Q: How can a nanobody grip a largely helical patch where greasy and aromatic side chains sit among polar and charged ones? The target is a YolD-like family protein from Hymenobacteraceae.

Target sequence: MQTYLNTIPIVEKEQIPALHFGKEDVLTDPEARKRRMWDLNRATSLGNVYQGKVEITFQTADGEQRRVDTTVWAVDEKYMTLKAGCSIPVTSIIGIEFF

Starting nanobody: QVQLVETGGGLVQAGGSLRLSCAASGSDLGDYLMGWFRQAPGKEREFVATIFWSDGITYYADSVKGRFTISRDNGKNMVYLQMHSLKPEDTAIYYCAAIPIGPSGSSPNKEYWGQGTQVTVSS

Co-folded model of the target and the binder:
Amino acid sequence: MQTYLNTIPIVEKEQIPALHFGKEDVLTDPEARKRRMWDLNRATSLGNVYQGKVEITFQTADGEQRRVDTTVWAVDEKYMTLKAGCSIPVTSIIGIEFF
Amino acid sequence: QVQLVETGGGLVQAGGSLRLSCAASGSDLGDYLMGWFRQAPGKEREFVATIFWSDGITYYADSVKGRFTISRDNGKNMVYLQMHSLKPEDTAIYYCAAIPIGPSGSSPNKEYWGQGTQVTVSS
């Protein structure tokens, strides 16, 4: 099997407003949740300084995973906001890759 | 609180090389995105390169990619900018910066900037 991250579909940020997100946190480990928030804060700092892109892997309500390569504009306890003004709930985010 | 001091600027011919150094003191840099910025006369300050202190991941402006390398030495609290293939367009005051990671306004740390070091590239 190829690395499973290479098989997760990439979506364009313009497709995100049509997606539906679940209500449960996709991460159950409290330490993984802390690392996610730290990485989201790092991504926001990079985006504000240079508009640098990161790759966000997230899960939609149907349990399927997607990736988006984007600039992170802002993060709070509930939402990550992308440059186009669309948002992904923090609880739907699986991980952040810095490239 | 963080203090930043840049050194290594000077006059160089086009095609030449310089290495800028930034000495950081005052606190742990692990909560910072470190970077180099530059400002030419009459222009706004622009991004050159950044490095996350914690894991060393780097980013570069397109105009310097492949010519400049940012690095850090954790043991010495130093950030470097190695510049090669310099062009007259690189002429500017170069500033080292420490930019806090996290939502703005919620961190006890603020952005810190050095005094700048002049780089002049003659044709």
């Amino acid at each position: 099997m190829q690395t499973y991250l290479n098989t997760i579909p990439i979506v364009e940020k313009e497709q995100i407003p049509a997606l539906h997100f679940g209500k449960e946190d996709v991460l159950t480990d409290p330490e993984a949740r802390k690392r996610r928030m730290w990485d989201l804060n790092r991504a926001t700092s990079l985006g504000n300084v240079y508009q640098g892109k990161v790759e966000i892997t997230f899960q939609t309500a149907d349990g399927e995973q997607r990736r988006v390569d984007t600039t992170v504009w802002a993060v709070d306890e509930k939402y990550m906001t992308l440059k186009a003004g669309c948002s992904i709930p923090v609880t739907s985010i699986i991980g952040i890759e810095f490239f | 609180q963080v203090q930043l001091v840049e050194t290594g600027g000077g006059l160089v011919q086009a095609g030449g090389s310089l290495r800028l150094s930034c000495a950081a003191s005052g606190s742990d840099l692990g909560d910072y995105l470190m970077g180099w910025f530059r400002q030419a006369p009459g222009k706004e300050r622009e991004f050159v390169a950044t490095i996350f202190w914690s894991d060393g991941i780097t980013y570069y402006a397109d105009s310097v990619k492949g010519r400049f390398t940012i690095s850090r030495d954790n043991g010495k609290n130093m950030v470097y900018l190695q510049m090669h293939s310099l062009k007259p367009e690189d002429t500017a005051i170069y500033y080292c910066a420490a930019i806090p990671i996290g939502p703005s306004g919620s961190s006890p740390n603020k952005e810190y900037w050095g005094q700048g070091t002049q780089v002049t590239v003659s044709s």

A: It has to shield the greasy groups from water without stranding the polar ones. Every structure and outcome here is computed, and none comes from an assay. Numbering runs sequentially along each chain, with no antibody scheme. Mutations are in the nanobody, and each round is compared with the best design so far.

Q: The first round changes tyrosine 59 to asparagine and isoleucine 101 to tyrosine. What happens?

A: Tyr59 in CDR2 rests on target Leu46, and Ile101 in CDR3 on target Asn41 and Arg42. The pair is predicted to bind far worse. No reliable pose emerges, and the blame cannot be divided.

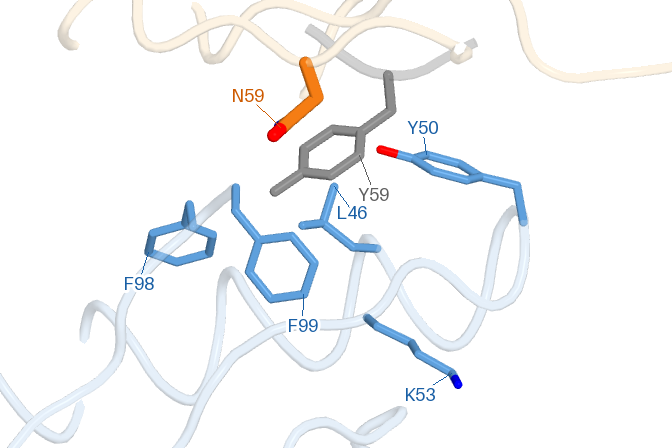
Tyrosine 59 to asparagine near target Leu46, Tyr50 and Phe98, with the old side chain gray, the new orange and target residues blue. Throughout, dashed lines are the polar contacts of just the one model drawn; only those that persist from model to model count as bonds in the text.

Q: What about phenylalanine 52 to glutamine?

A: Phe52 in CDR2 lies against target Arg42 and Phe98. The predicted effect is strongly negative, with no trustworthy pose. A polar amide probably cannot replace a ring that suits both arginine and an aromatic neighbor.

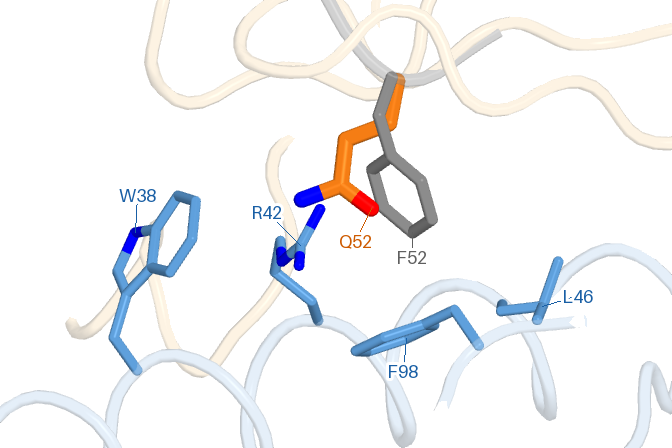
Phenylalanine 52 to glutamine, overlaid on the earlier pose, near target Arg42 and Phe98.

Q: And threonine 50 to leucine with proline 100 to lysine?

A: Thr50 in CDR2 grazes target Leu46 and Val49, while the backbone of Pro100 in CDR3 hydrogen-bonds to target Ser45. Together the mutations are predicted to improve binding, and both are kept. Leu50 settles onto target Val49 and Tyr50, Lys100 only brushes Ser45, and framework Phe47 leaves Val49. Better hydrophobic filling may help, though this round cannot separate the two.

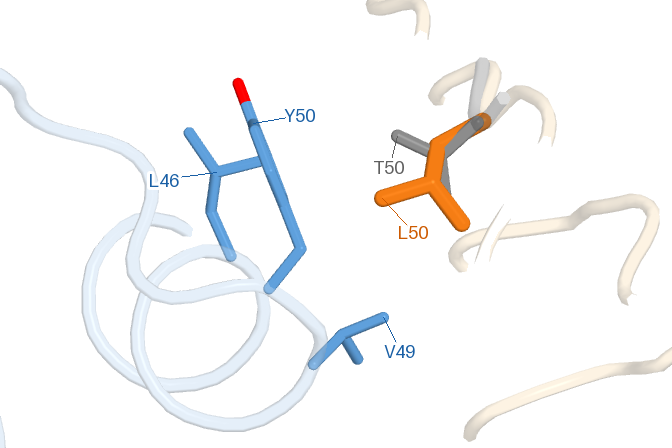
Threonine 50 to leucine near target Leu46, Val49 and Tyr50.

Q: Isoleucine 101 to phenylalanine?

A: Ile101 now touches target Trp38, Asn41 and Arg42. The swap is predicted to be tolerated, without gain, so isoleucine stays. The ring keeps those partners and adds Ser45, and hydrogen bonds to Trp38 and Asn41 appear elsewhere. More contacts need not mean a better design.

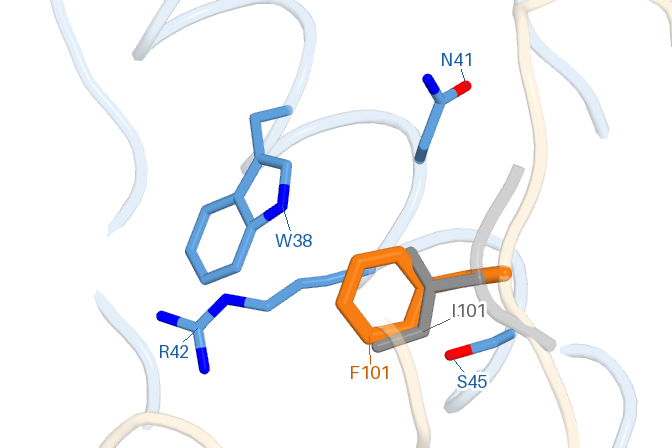
Isoleucine 101 to phenylalanine near target Trp38, Asn41, Arg42 and Ser45.

Q: How does leucine 33 to methionine fare?

A: Leu33 in CDR1 sits against target Ser45. The variant is predicted to bind worse. Methionine also reaches target Leu46 and Val49, but the nanobody's Leu50 loses its hold on target Val49 and Tyr50, suggesting that the longer chain disturbs neighboring packing.

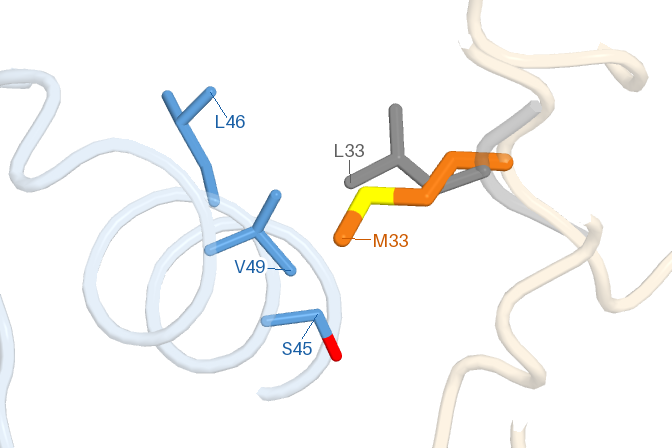
Leucine 33 to methionine near target Ser45, Leu46 and Val49.

Q: And aspartate 31 to phenylalanine?

A: Asp31 in CDR1 leans on target Trp38. The predicted effect is positive, and Phe31 carries forward. The partner is unchanged, but an aromatic ring probably suits tryptophan's broad face better than a carboxylate, which is costly to take out of water.

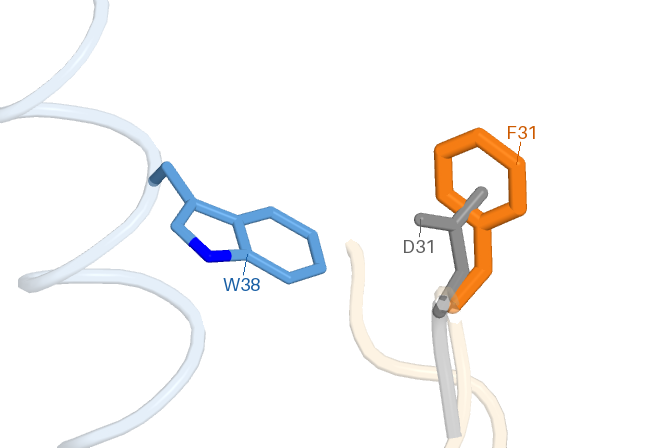
Aspartate 31 to phenylalanine near target Trp38.

Q: What does aspartate 55 to glutamate do?

A: Asp55 in CDR2 forms a salt bridge with target Arg42. Lengthening it is predicted to impair binding. Glutamate keeps the bridge, lies against Arg42 and hydrogen-bonds to target Trp38, so the contacts do not explain the loss. Ordering a more flexible chain may carry a cost.

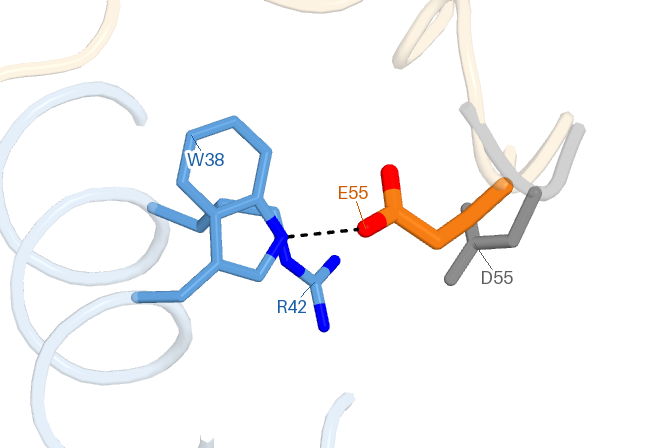
Aspartate 55 to glutamate near target Trp38 and Arg42.

Q: Leucine 50 to phenylalanine, together with serine 54 to arginine?

A: Leu50 covers target Val49 and Tyr50, and Ser54 in CDR2 skims target Trp38 and Arg42. This combination is predicted to be very damaging. Phe50 keeps both partners, Arg54 only skims Trp38, and the nanobody's Leu33 loses Ser45. Crowding by the ring or repulsion from Arg42 could be responsible.

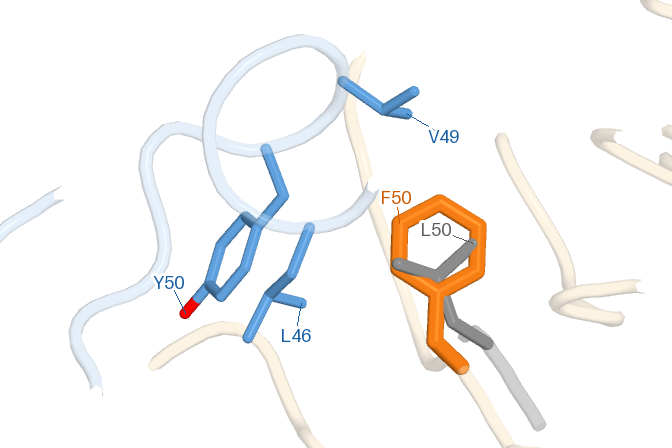
Leucine 50 to phenylalanine near target Leu46, Val49 and Tyr50.

Q: What if the only mutation is leucine 50 to threonine?

A: This puts the starting residue in place of the leucine on target Val49 and Tyr50. The design is predicted to bind worse. Threonine merely grazes target Leu46 and Tyr50. Since Lys100 remains, this isolates a benefit from leucine, probably its longer nonpolar reach.

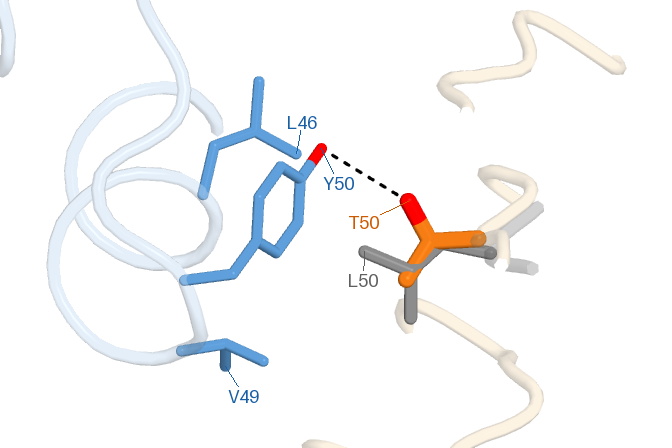
Leucine 50 to threonine near target Leu46, Val49 and Tyr50.

Q: And leucine 50 to isoleucine?

A: An isomer now replaces the side chain on target Val49 and Tyr50. The predicted effect is negative. Isoleucine makes only faint contact with target Leu46 and Val49. Like threonine, it branches near the backbone, so shape seems to matter as well as greasiness.

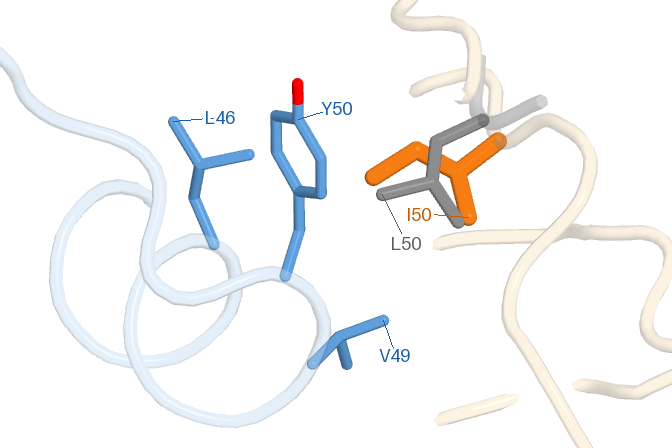
Leucine 50 to isoleucine near target Leu46, Val49 and Tyr50.

Q: Isoleucine 99 to threonine?

A: Ile99 in CDR3 is by now only just in touch with target Val49. Threonine is predicted to impair binding. It actually packs more closely on Val49, and contacts appear elsewhere, leaving the loss unexplained. Isoleucine might help support the loop.

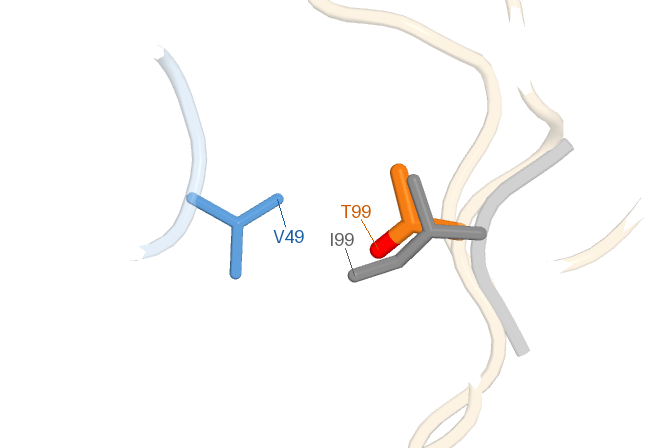
Isoleucine 99 to threonine near target Val49.

Q: How about isoleucine 101 to leucine?

A: Ile101 spans target Trp38, Asn41 and Arg42. Leucine is predicted to bind much worse. It keeps Trp38 and Arg42 but loses Asn41. The tolerated phenylalanine held all three, so covering the whole group may matter.

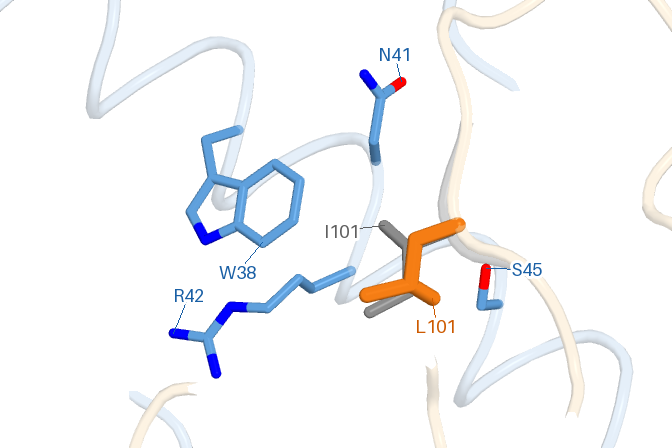
Isoleucine 101 to leucine near target Trp38, Asn41 and Arg42.

Q: Glycine 30 to methionine?

A: Gly30 in CDR1 hardly meets target Trp38. The predicted effect is neutral, and glycine stays. Methionine makes no closer contact, and probably points toward solvent.

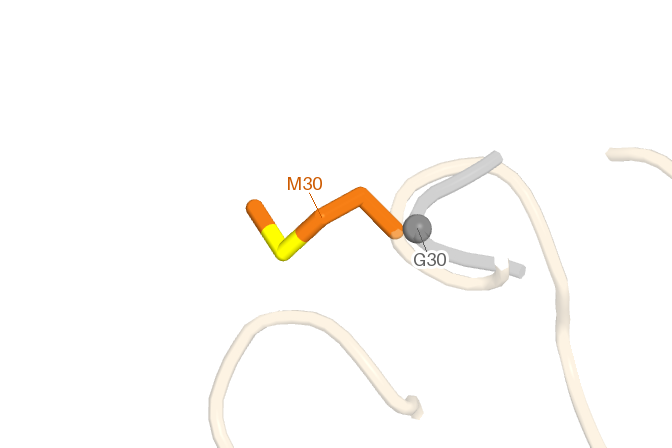
Glycine 30 to methionine, with no target residue close enough to draw.

Q: What comes of tyrosine 59 to isoleucine with isoleucine 99 to asparagine?

A: Tyr59 rests on target Leu46 and Tyr50, while Ile99 brushes target Val49. The pair is predicted to be damaging. Ile59 retains only Leu46, Asn99 packs on Val49, and the nanobody's Leu50 loses Val49. Removing the ring or making position 99 polar could each contribute.

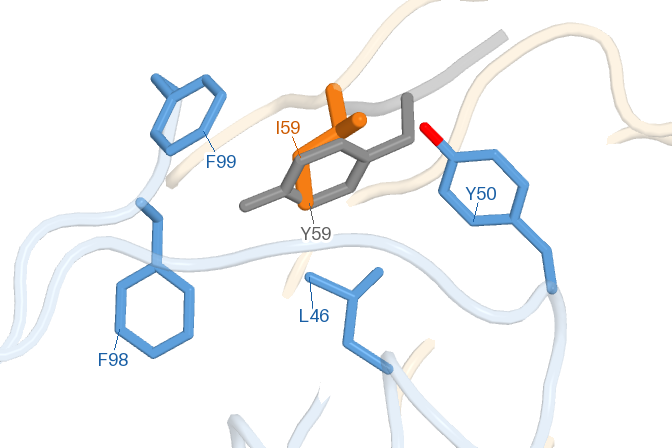
Tyrosine 59 to isoleucine near target Leu46, Tyr50 and Phe98.

Q: And leucine 50 to threonine with proline 103 to aspartate?

A: Leu50 lies on target Val49 and Tyr50, and Pro103 in CDR3 grazes target Asn41 and Val75. This design is predicted to bind worse. Thr50 again loses close packing, and Asp103 only brushes Asn41, although CDR3 gains backbone hydrogen bonds. Threonine alone already carries a penalty, so aspartate's role is unclear.

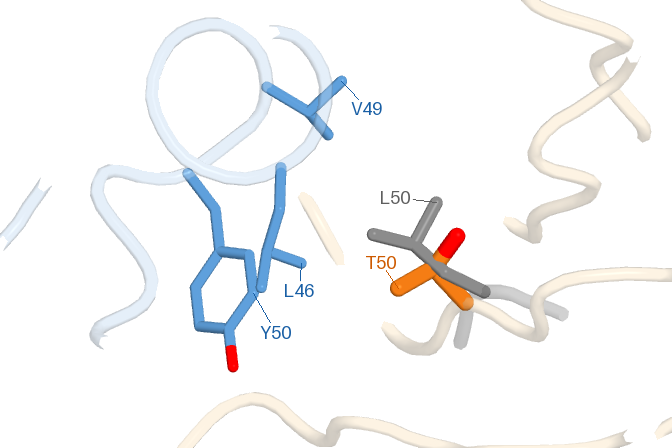
Leucine 50 to threonine near target Leu46, Val49 and Tyr50.

Q: Tyrosine 59 to phenylalanine?

A: This removes the hydroxyl from the ring touching target Leu46 and Tyr50. It is predicted to be advantageous, and is kept. Phe59 holds Leu46 and trades Tyr50 for target Phe98, while the nanobody's Leu33 gains Leu46 and its Ile57 gains Phe98. The less polar ring apparently fits this hydrophobic cluster better.

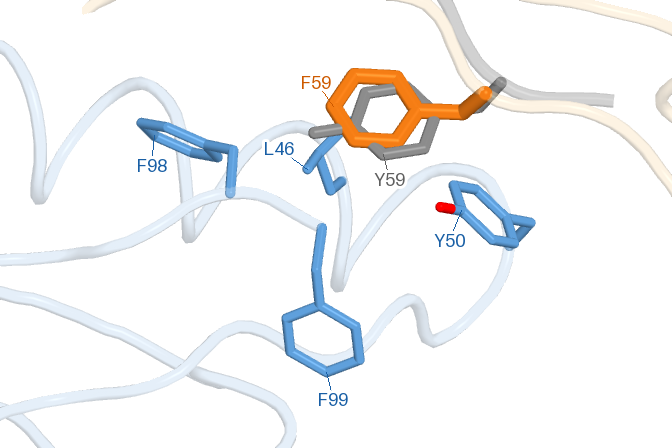
Tyrosine 59 to phenylalanine near target Leu46, Tyr50 and Phe98.

Q: Phenylalanine 52 to asparagine?

A: Phe52 now contacts target Arg42, Leu46 and Phe98. Asparagine is predicted to impair binding severely. As with glutamine, no dependable pose is found, which suggests that this ring anchors the interface.

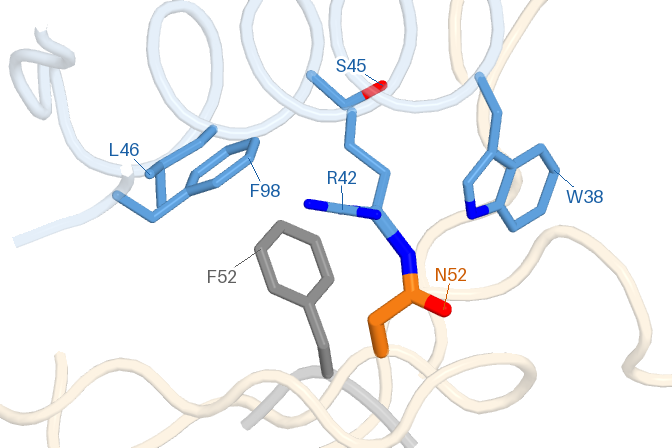
Phenylalanine 52 to asparagine near target Arg42, Leu46 and Phe98.

Q: What about phenylalanine 59 to tyrosine with isoleucine 101 to proline?

A: Phe59 touches target Leu46 and Phe98, and Ile101 touches target Trp38, Asn41 and Arg42. The predicted effect is strongly negative. Tyr59 shifts from Phe98 back to target Tyr50, and Pro101 keeps only Asn41. Restoring the hydroxyl undoes an earlier gain, and uncovering Trp38 and Arg42 probably adds to the cost.

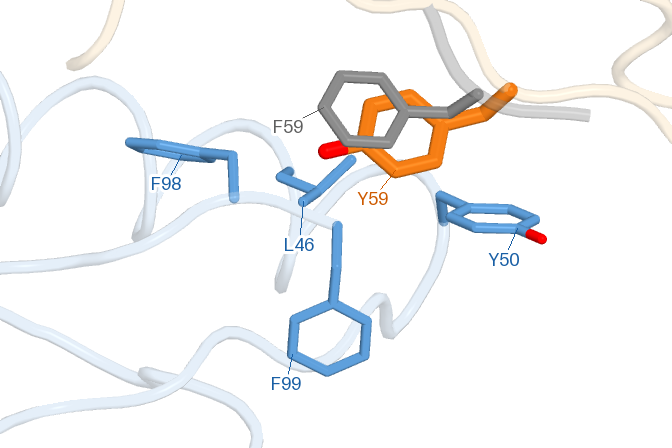
Phenylalanine 59 to tyrosine near target Leu46, Tyr50 and Phe98.

Q: And serine 54 to threonine?

A: Ser54 lightly touches target Trp38 and Arg42. Threonine is predicted to bind about equally well, so serine stays. It only skims Arg42, consistent with a position at the rim.

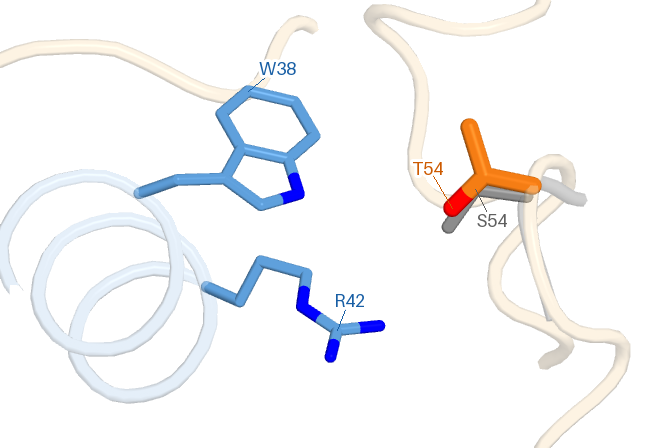
Serine 54 to threonine near target Trp38 and Arg42.

Q: Which design is best overall?

A: The one combining aspartate 31 to phenylalanine, threonine 50 to leucine, tyrosine 59 to phenylalanine and proline 100 to lysine. It is predicted to bind far better than the start, with a confidently modelled interface.

Final nanobody: QVQLVETGGGLVQAGGSLRLSCAASGSDLGFYLMGWFRQAPGKEREFVALIFWSDGITFYADSVKGRFTISRDNGKNMVYLQMHSLKPEDTAIYYCAAIKIGPSGSSPNKEYWGQGTQVTVSS

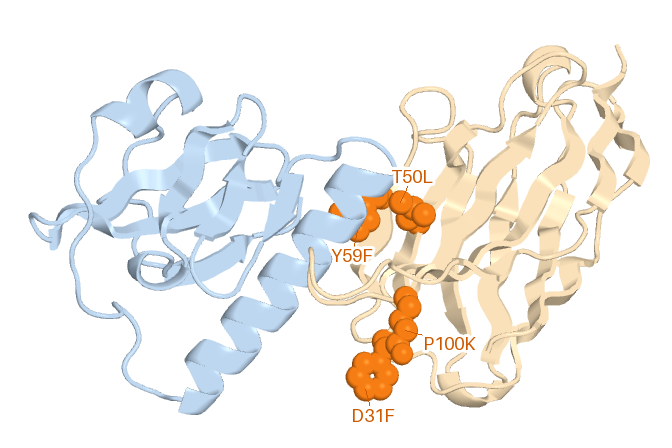
The whole final complex, with the target pale blue, the nanobody pale orange and side chains that differ from the start as orange spheres.

Q: So what does this target want from a binder?

A: The predictions favor closely fitted nonpolar side chains around one salt bridge. Phenylalanine suits position 31 against target Trp38, position 52 against target Arg42, Leu46 and Phe98, and position 59 against Leu46 and Phe98. Leucine suits position 50 on target Val49 and Tyr50, and position 33 on target Ser45 and Leu46. Position 101 takes isoleucine or phenylalanine across target Trp38, Asn41 and Arg42, and the short Asp55 pairs with Arg42.

The nanobody's Phe37, Phe47 and Ile57 add packing, and its Ser104 hydrogen-bonds to the backbone of target Val75, though these go untested. Lys100 has no demonstrated benefit of its own.

The predictions disfavor amides at 52, threonine or isoleucine at 50, methionine at 33, glutamate at 55, the tyrosine hydroxyl at 59, polar residues at 99 and leucine at 101.